# Binding a Phage Head-Tail Connector Protein

The site on this target, a phage gp6-like head-tail connector protein from Comamonadaceae, poses a problem of mixed chemistry. Leucines, a methionine and aromatic rings lie among histidines and charged side chains, so a binder must cover nonpolar surface without leaving polar groups unpartnered. All structures and binding effects described here are computed predictions, not experimental measurements.

Target sequence: MTIISIEEARHHLRVEPDYPAEQVLPYLEGAESLAQRYLNRRVFATQAELDVARQSMVASLQTAAEARDDALEAARQVADCVAREMLTKQAHAIYADAVAEQRRVARGMVIEPHVRNGILLILGHLDENRETVARGISVADLPMGAIYFLRPSRVDWGI

Starting binder sequence: GEAAELIRLIRRMRREGALTSDQRITARNFIRLLEDSEEETEEGYELRDLIFDALDDILEQVAAAGGDASAFRRILAALRASNRRSRARHQ

Structure prediction before any mutation:
């Protein structure tokens, strides 16, 4: 499920209302992902979705901690010391990713018009430069124009 | 309308070497957002001001590189003035 409707995405791209979804969705999803990474926040279409995500944070962290503990126990059973150490590091890394994701949810926001415009601007850029999506998308691929819309809502270590 | 004229201008500027490929793509997308921005609300006026500022930044880059952005700049200034008059009516 995308934050911005495919109908709105098609309109911004100036394509027909029945333009194939598979020609839009990867770029729309890429644009939304890139915008959220730049904002360092999760973006939700509605307040209800944000509220549910925040209400679920404790349970989500508990589930992740249990998965980590299970993975650590499984790693202890591996005889090869190199493999054991790699699996132990992996269990901790996955847990750290889960914690970071929940922090982005905690500082999450409901989509606002400026964030919508930022996502659409990235979408238009990715649609024109489709090779970027095929090779992988990074924050370095963010068009400078998108920052005009996104920066006011960005949460980083220096704010 | 003005959006179509601005699109024609960025195409000409690109052909004449005044715009990079990235600047053309970015400007086109901002013009599309501007064309779609019709709400006469405080939020709408603020968003259009951001678009004007972003386009001005591209035009400053063009001018710094020795390109001719004068026609685009004149239309943009007229649109900004029109937006300010419309905003004053709604306050």
């Amino acid at each position: 499920m995308t934050i911005i409707s495919i109908e709105e995405a098609r309109h911004h791209l100036r394509v027909e209302p029945d333009y194939p979804a598979e020609q839009v969705l990867p770029y729309l999803e890429g644009a939304e992902s890139l915008a959220q990474r730049y904002l360092n926040r999760r973006v939700f279409a509605t307040q209800a979705e944000l509220d549910v995500a925040r209400q679920s944070m404790v349970a989500s962290l508990q589930t992740a901690a249990e998965a980590r503990d299970d993975a650590l126990e499984a790693a202890r059973q591996v005889a090869d010391c190199v493999a054991r150490e790699m699996l132990t590091k992996q269990a901790h890394a996955i847990y750290a990713d889960a914690v970071a994701e929940q922090r982005r949810v905690a500082r999450g926001m409901v989509i606002e018009p400026h964030v919508r415009n930022g996502i659409l601007l990235i979408l238009g850029h990715l649609d024109e430069n489709r090779e970027t999506v095929a090779r992988g998308i990074s924050v370095a691929d963010l068009p400078m124009g998108a920052i005009y819309f996104l920066r006011p809502s960005r949460v980083d270590w220096g704010i | 309308g003005e959006a179509a004229e601005l699109i024609r201008l960025i195409r000409r500027m690109r052909r004449e070497g005044a715009l990079t490929s990235d600047q053309r793509i970015t400007a086109r997308n901002f013009i599309r957002l501007l064309e779609d921005s019709e709400e006469e609300t405080e939020e709408g006026y603020e968003l259009r001001d951001l678009i004007f500022d972003a386009l001005d930044d591209i035009l400053e880059q063009v001018a710094a590189a020795g390109g001719d952005a004068s026609a685009f700049r004149r239309i943009l200034a007229a649109l900004r003035a029109s937006n300010r008059r419309s905003r004053a009516r709604h306050q």

The 91-residue minibinder meets the site with its second and third helices. Each round edits the binder and is compared with the current lead, initially the starting design.

## The aromatic patch and its surroundings

Round 1 makes Glu46Thr and Leu50His in helix 3. Glu46 has no steady target contact, while Leu50 rests on target Phe149. The variant is predicted to bind better and becomes the current lead. Thr46 also stays free, and His50 lies against target Tyr148. Ring-to-ring packing may help, though neither edit is tested alone.

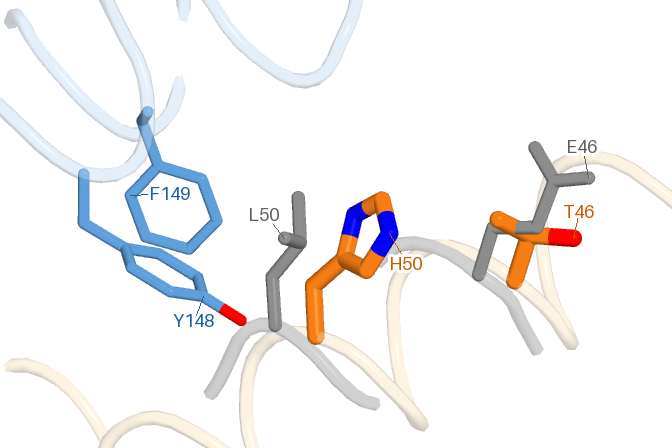
Leu50His and Glu46Thr with target Tyr148 and Phe149, showing old side chains in gray, new ones in orange and target residues in blue. Here and below, any dashes link polar atoms that lie close in one sampled model; the text counts only contacts that most of the models share.

Round 2 combines Thr26Trp, Asp53Phe and Arg73Phe. Thr26 in helix 2 touches target Met144, Asp53 in helix 3 grazes target Tyr148, and Arg73 in helix 4 has no steady partner. A large predicted loss leaves the lead unchanged. Trp26 and Phe53 pack on those same partners, and Phe73 remains free. Binder Arg32 gains contact with target His12, but binder Arg24 loses its salt bridge to target Glu128. The added bulk may shift the helices.

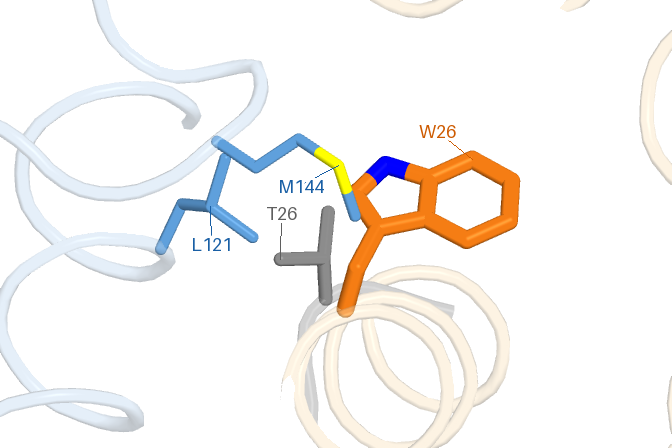
Thr26Trp with target Leu121 and Met144.

Round 3 pairs Ile25His with Glu43Trp. Ile25 in helix 2 leans on target His125 and Glu128, and Glu43 in helix 3 on target Pro113. The calculation strongly disfavors the pair, which is dropped. No reliable binding arrangement emerges, perhaps because the rings fit these edges poorly.

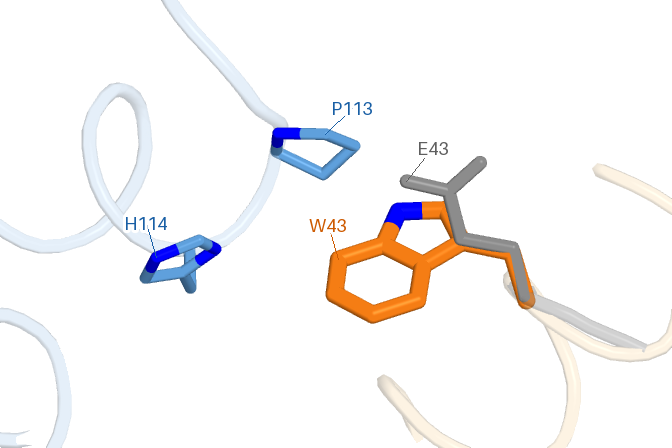
Glu43Trp laid onto the earlier pose, with target Pro113 and His114.

## Helix 2 and neighboring contacts

Round 4 introduces Arg32Gly, Asp36His and Gln61Leu. Arg32 packs against target Arg14, despite their like charges, and forms a backbone hydrogen bond with it. Asp36 makes a salt bridge to that arginine and a hydrogen bond to target His11, while Gln61 in helix 3 brushes target Met144. Predicted binding is far worse, and the lead stays. The binder cannot be placed confidently; losing the acid and putting flexible glycine in a helix could both contribute.

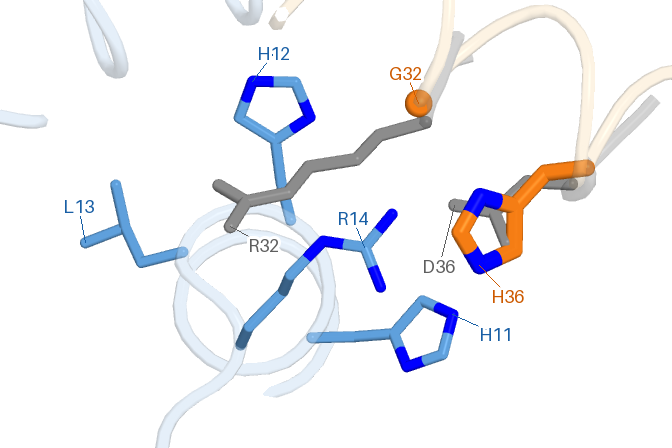
Asp36His and Arg32Gly with target His11, His12, Leu13 and Arg14.

Round 5 tests Asn29Leu alone. Asn29 hydrogen-bonds to target His12 and fits against target Leu121 and Gly124. The predicted effect is strongly negative, so asparagine stays. No dependable pose is found. Leucine is similar in size but cannot make the hydrogen bond, suggesting that this spot needs a polar partner.

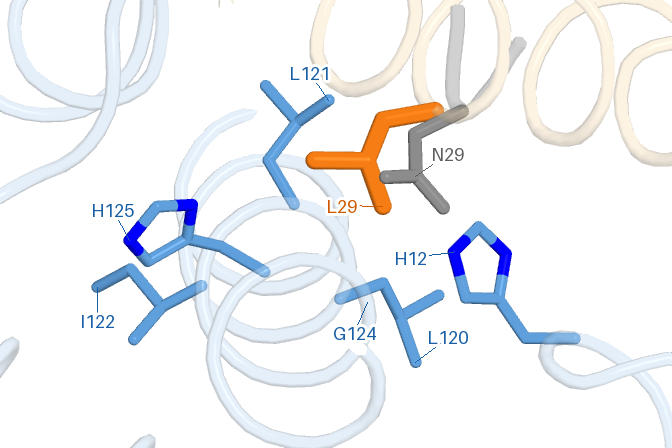
Asn29Leu laid onto the earlier pose, with target His12, Leu121, Gly124 and neighbors.

Round 6 makes Phe30His and Leu47Phe. Phe30 covers target Leu121, Gly145 and Phe149, and Leu47 in helix 3 touches target Asn117. The pair is predicted to bind much worse and is discarded. Its placement is uncertain. Histidine may be too polar for this nonpolar patch, or phenylalanine too bulky at 47.

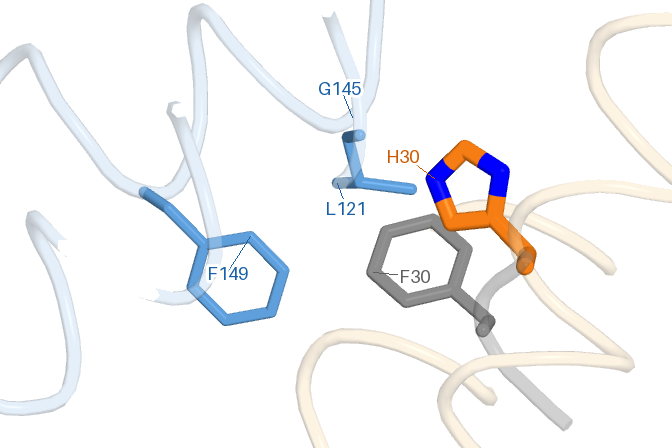
Phe30His with target Leu121, Gly145 and Phe149.

In round 7, Asp36Asn alters the partner of target His11 and Arg14, and His50Lys replaces the ring against target Tyr148. The result is a large predicted loss, and neither is kept. The model gives no trustworthy pose. Asparagine preserves aspartate's shape without its charge, and lysine gives up a flat packing face; either could matter.

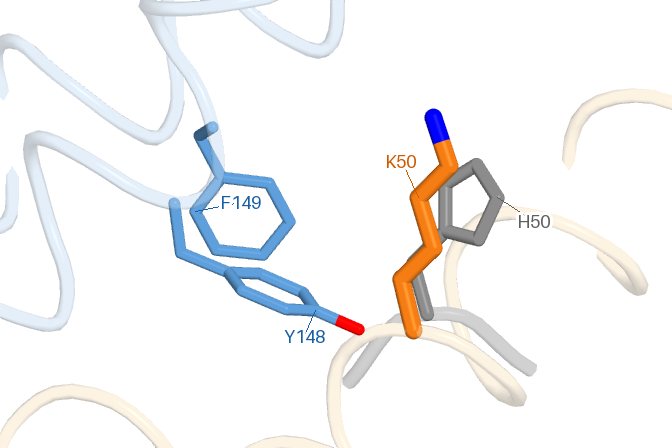
His50Lys with target Tyr148 and Phe149.

Round 8 joins Thr26Val, at the contact with target Met144, to Arg32Gln, at the contact with target Arg14. Both are set aside as strongly disfavored by the calculation. The complex has no well-defined arrangement. Glutamine removes a like-charge pairing, but any benefit may be outweighed by lost packing or by the valine.

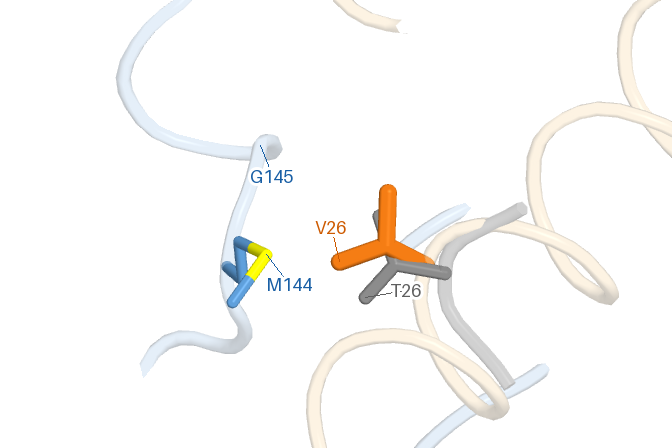
Thr26Val laid onto the earlier pose, with target Met144 and Gly145.

Round 9 combines Asn29Phe, Leu33Ile and Leu47Phe. Asn29 bonds to target His12, Leu33 nestles among target His12, Asn117, Leu120 and Leu121, and Leu47 meets target Asn117. Predicted binding falls sharply, and the lead stands. No reliable pose remains. The missing hydrogen bond at 29 could suffice, so isoleucine's different branching cannot be judged separately.

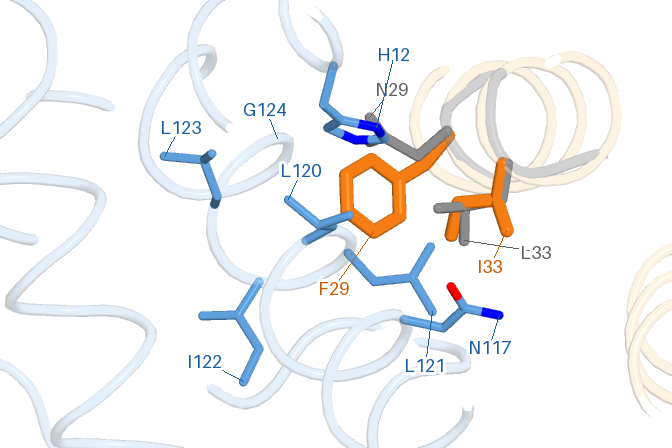
Asn29Phe and Leu33Ile laid onto the earlier pose, with target His12, Asn117, Leu120, Leu121 and neighbors.

Round 10 makes Asp22Ser, where helix 2 only skims target His125. The edit brings a large predicted loss and is not retained. Ser22 has no steady partner, and so small a contact change does not explain the result.

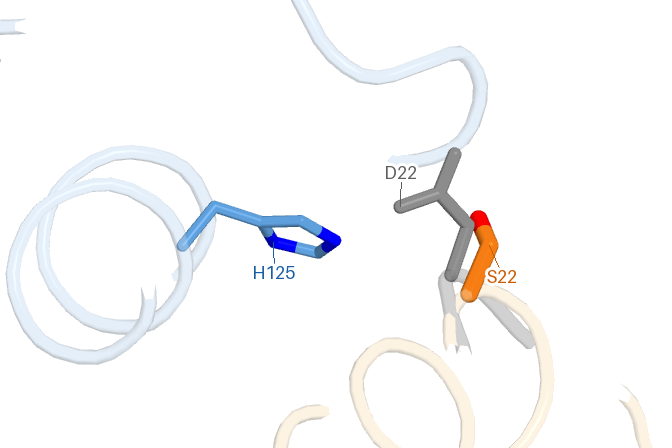
Asp22Ser with target His125.

Round 11 introduces Arg32Lys, Leu33Arg and Ile51Trp. Arg32 lies against target Arg14, Leu33 sits by target Leu120 and Leu121, and Ile51 in helix 3 lightly touches target Asn117 and Phe149. The predicted effect is strongly negative, and all are dropped. The binder's position is unresolved. Burying a charge among leucines is a plausible cause, though not an isolated one.

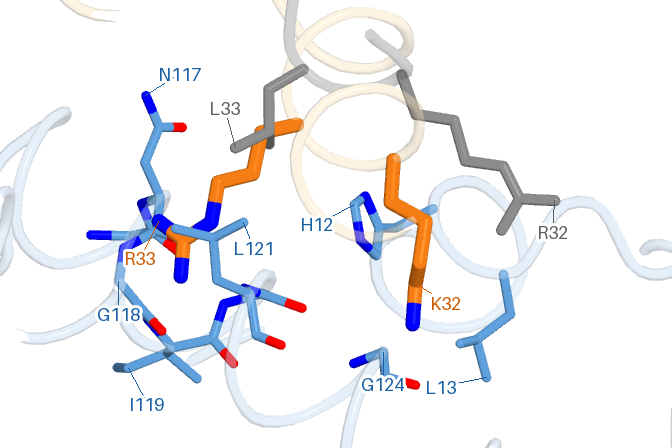
Leu33Arg and Arg32Lys laid onto the earlier pose, with target His12, Asn117, Leu120, Leu121 and neighbors.

## Around target Met144, Tyr148 and His12

Round 12 makes Gly1Ser, Thr26Ala and Asp53Leu. Gly1, in the terminal loop, has no steady partner; Thr26 touches target Met144, and Asp53 grazes target Tyr148. A predicted gain makes this the current lead. Ser1 stays free, Ala26 keeps the methionine contact, and Leu53 packs on the tyrosine. Binder Leu47 now touches target His114, binder His50 hydrogen-bonds to it, and binder Ile51 settles on target Phe149. Helix-favoring alanine and nonpolar leucine may improve the fit, but the credit is shared.

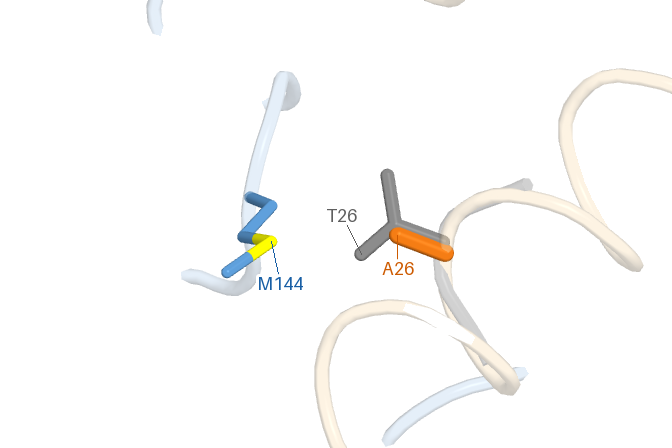
Thr26Ala with target Met144.

Round 13 tests His50Phe alone. His50 packs on target Tyr148 and His114 and hydrogen-bonds to the latter. The calculation strongly disfavors the edit, so histidine remains. No confident placement results. An aromatic ring alone seems insufficient here; histidine's smaller size or polar nitrogens may matter.

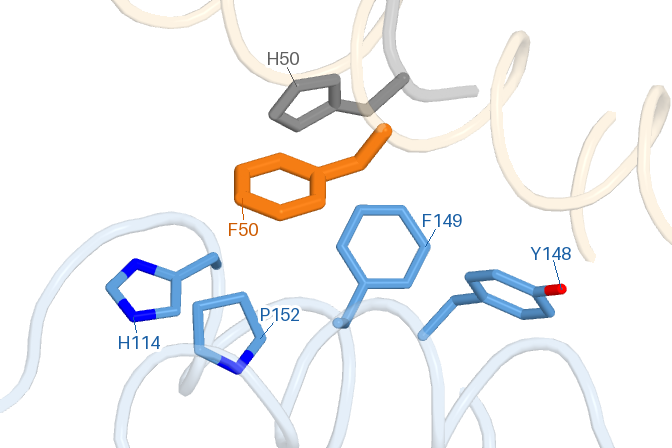
His50Phe with target His114, Tyr148, Phe149 and Pro152.

Round 14 pairs Asn29Phe with Arg32Gln, replacing partners of target His12 and Arg14, respectively. The variant is predicted to bind far worse and is discarded. It adopts a different pose, with Phe29 against target Leu61, Val99, Gln102 and Arg103, and Gln32 without steady contact. This suggests that the original site no longer holds it.

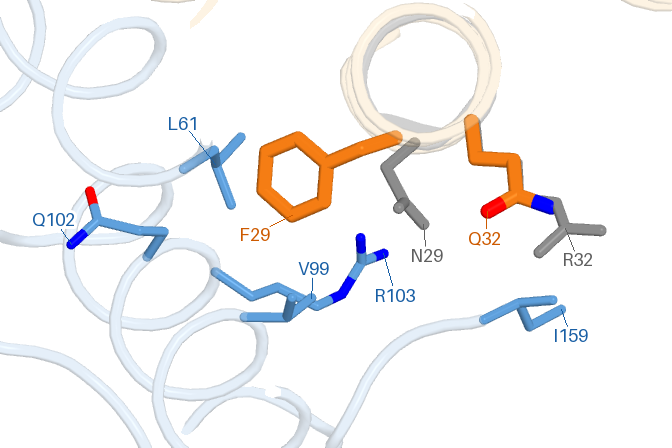
Asn29Phe and Arg32Gln, with the old binder laid onto the new pose, beside target Leu61, Val99, Gln102, Arg103 and Ile159.

Round 15 makes Arg32Pro and Leu33Phe. Arg32 contacts target Arg14, and Leu33 contacts target His12, Asn117, Leu120 and Leu121. The predicted loss is large, leaving the lead in place. No dependable pose appears. Proline tends to break helices, and phenylalanine may overfill the leucine's space.

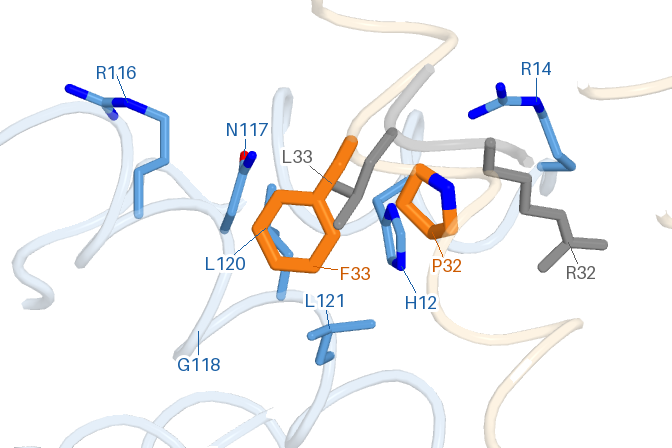
Leu33Phe and Arg32Pro laid onto the earlier pose, with target His12, Arg14, Asn117, Leu120, Leu121 and neighbors.

Round 16 combines His50Leu and Asp56Glu in helix 3. His50 engages target His114 and Tyr148, whereas Asp56 has no steady partner. The pair is strongly disfavored by the calculation and dropped. Its pose is uncertain. Leucine was accommodated at 50 in the starting design, so the altered surroundings or Glu56 may contribute.

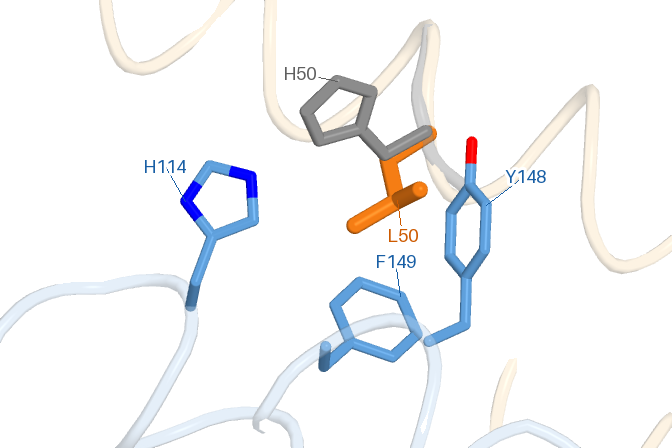
His50Leu laid onto the earlier pose, with target His114, Tyr148 and Phe149.

## Helix 1 and the Arg14 loop of the target

Round 17 makes Ala3Lys in helix 1, where alanine has no steady target contact. The variant is predicted to bind far better and becomes the current lead. Lys3 has no steady contact either. Binder Leu33 and His50 now reach target Phe149, and binder Gln61 packs on target Met144. Binder Phe30 leaves target Gly145 and Phe149, and binder Arg24 loses its salt bridge to target Glu128. The effect appears indirect, and the contacts do not explain its size.

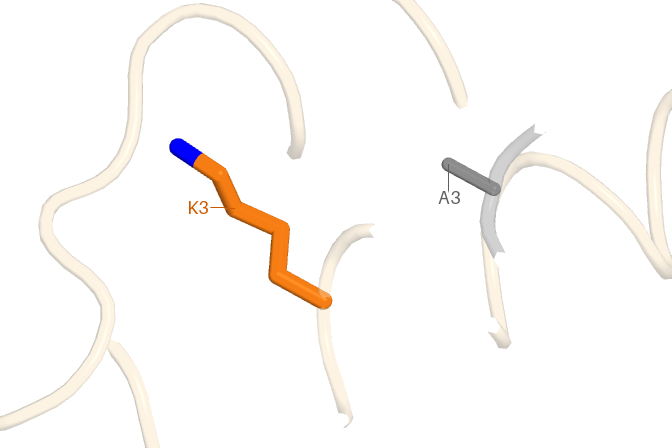
Ala3Lys, with the old binder laid onto the new pose and no target residue close enough to draw.

Round 18 introduces Ile25Met, Arg32Leu and Asp36Gln. Ile25 touches target Glu128, Arg32 lies against target His12 and Arg14, and Asp36 bonds to target His11 and Arg14. The predicted effect is strongly negative, and the lead is retained. No reliable arrangement is found, possibly because the acid facing target Arg14 is again removed.

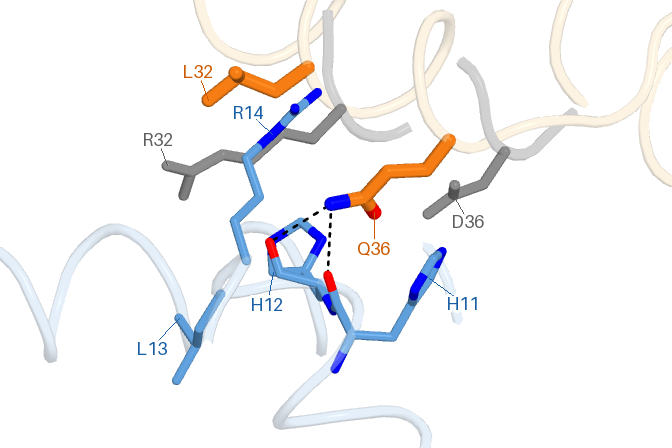
Asp36Gln and Arg32Leu with target His11, His12, Leu13 and Arg14.

## What the predictions favor

The best design comes from round 17 and carries Gly1Ser, Ala3Lys, Thr26Ala, Glu46Thr, Leu50His and Asp53Leu. It is predicted to bind far better than the start, with a confidently modelled interface.

Final binder sequence: SEKAELIRLIRRMRREGALTSDQRIAARNFIRLLEDSEEETEEGYTLRDHIFLALDDILEQVAAAGGDASAFRRILAALRASNRRSRARHQ

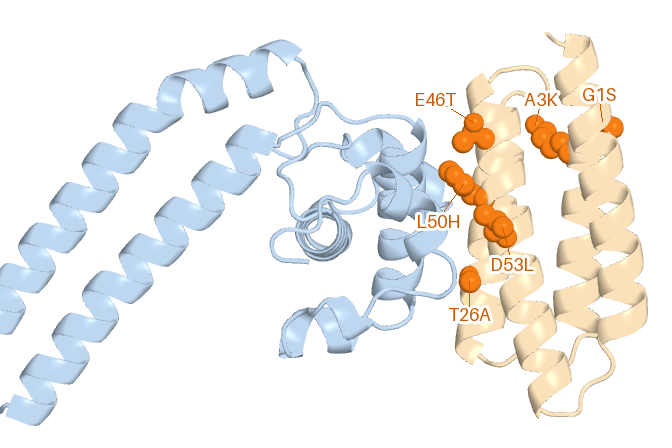
The final complex, with the target pale blue, the binder pale orange and side chains that differ from the start as orange spheres.

On binder helix 2, the predictions favor a small hydrogen-bonding Asn29 facing target His12, nonpolar Phe30 and Leu33 over the target's leucines, and Ala26 beside target Met144. Acidic Glu35 and Asp36 pair with target Arg14, and basic Arg28 with target Glu128. Binder Arg32 is worth keeping despite its charge, although it was only replaced alongside other edits, as were Phe30, Leu33 and Asp36.

On helix 3, they favor a compact polar ring at 50, with Leu47 and Leu53 helping to cover target Phe149 and Tyr148. Binder Asp57 hydrogen-bonds to that tyrosine, while binder Ile58 and Gln61 pack on target Met144. Lys3 and Asp22 are also favored, for reasons the contacts leave unclear.

The predictions argue most directly against leucine at 29, phenylalanine at 50 and serine at 22. Combined edits also caution against neutralizing Asp36, putting charge or bulk at 33, and placing glycine or proline at 32.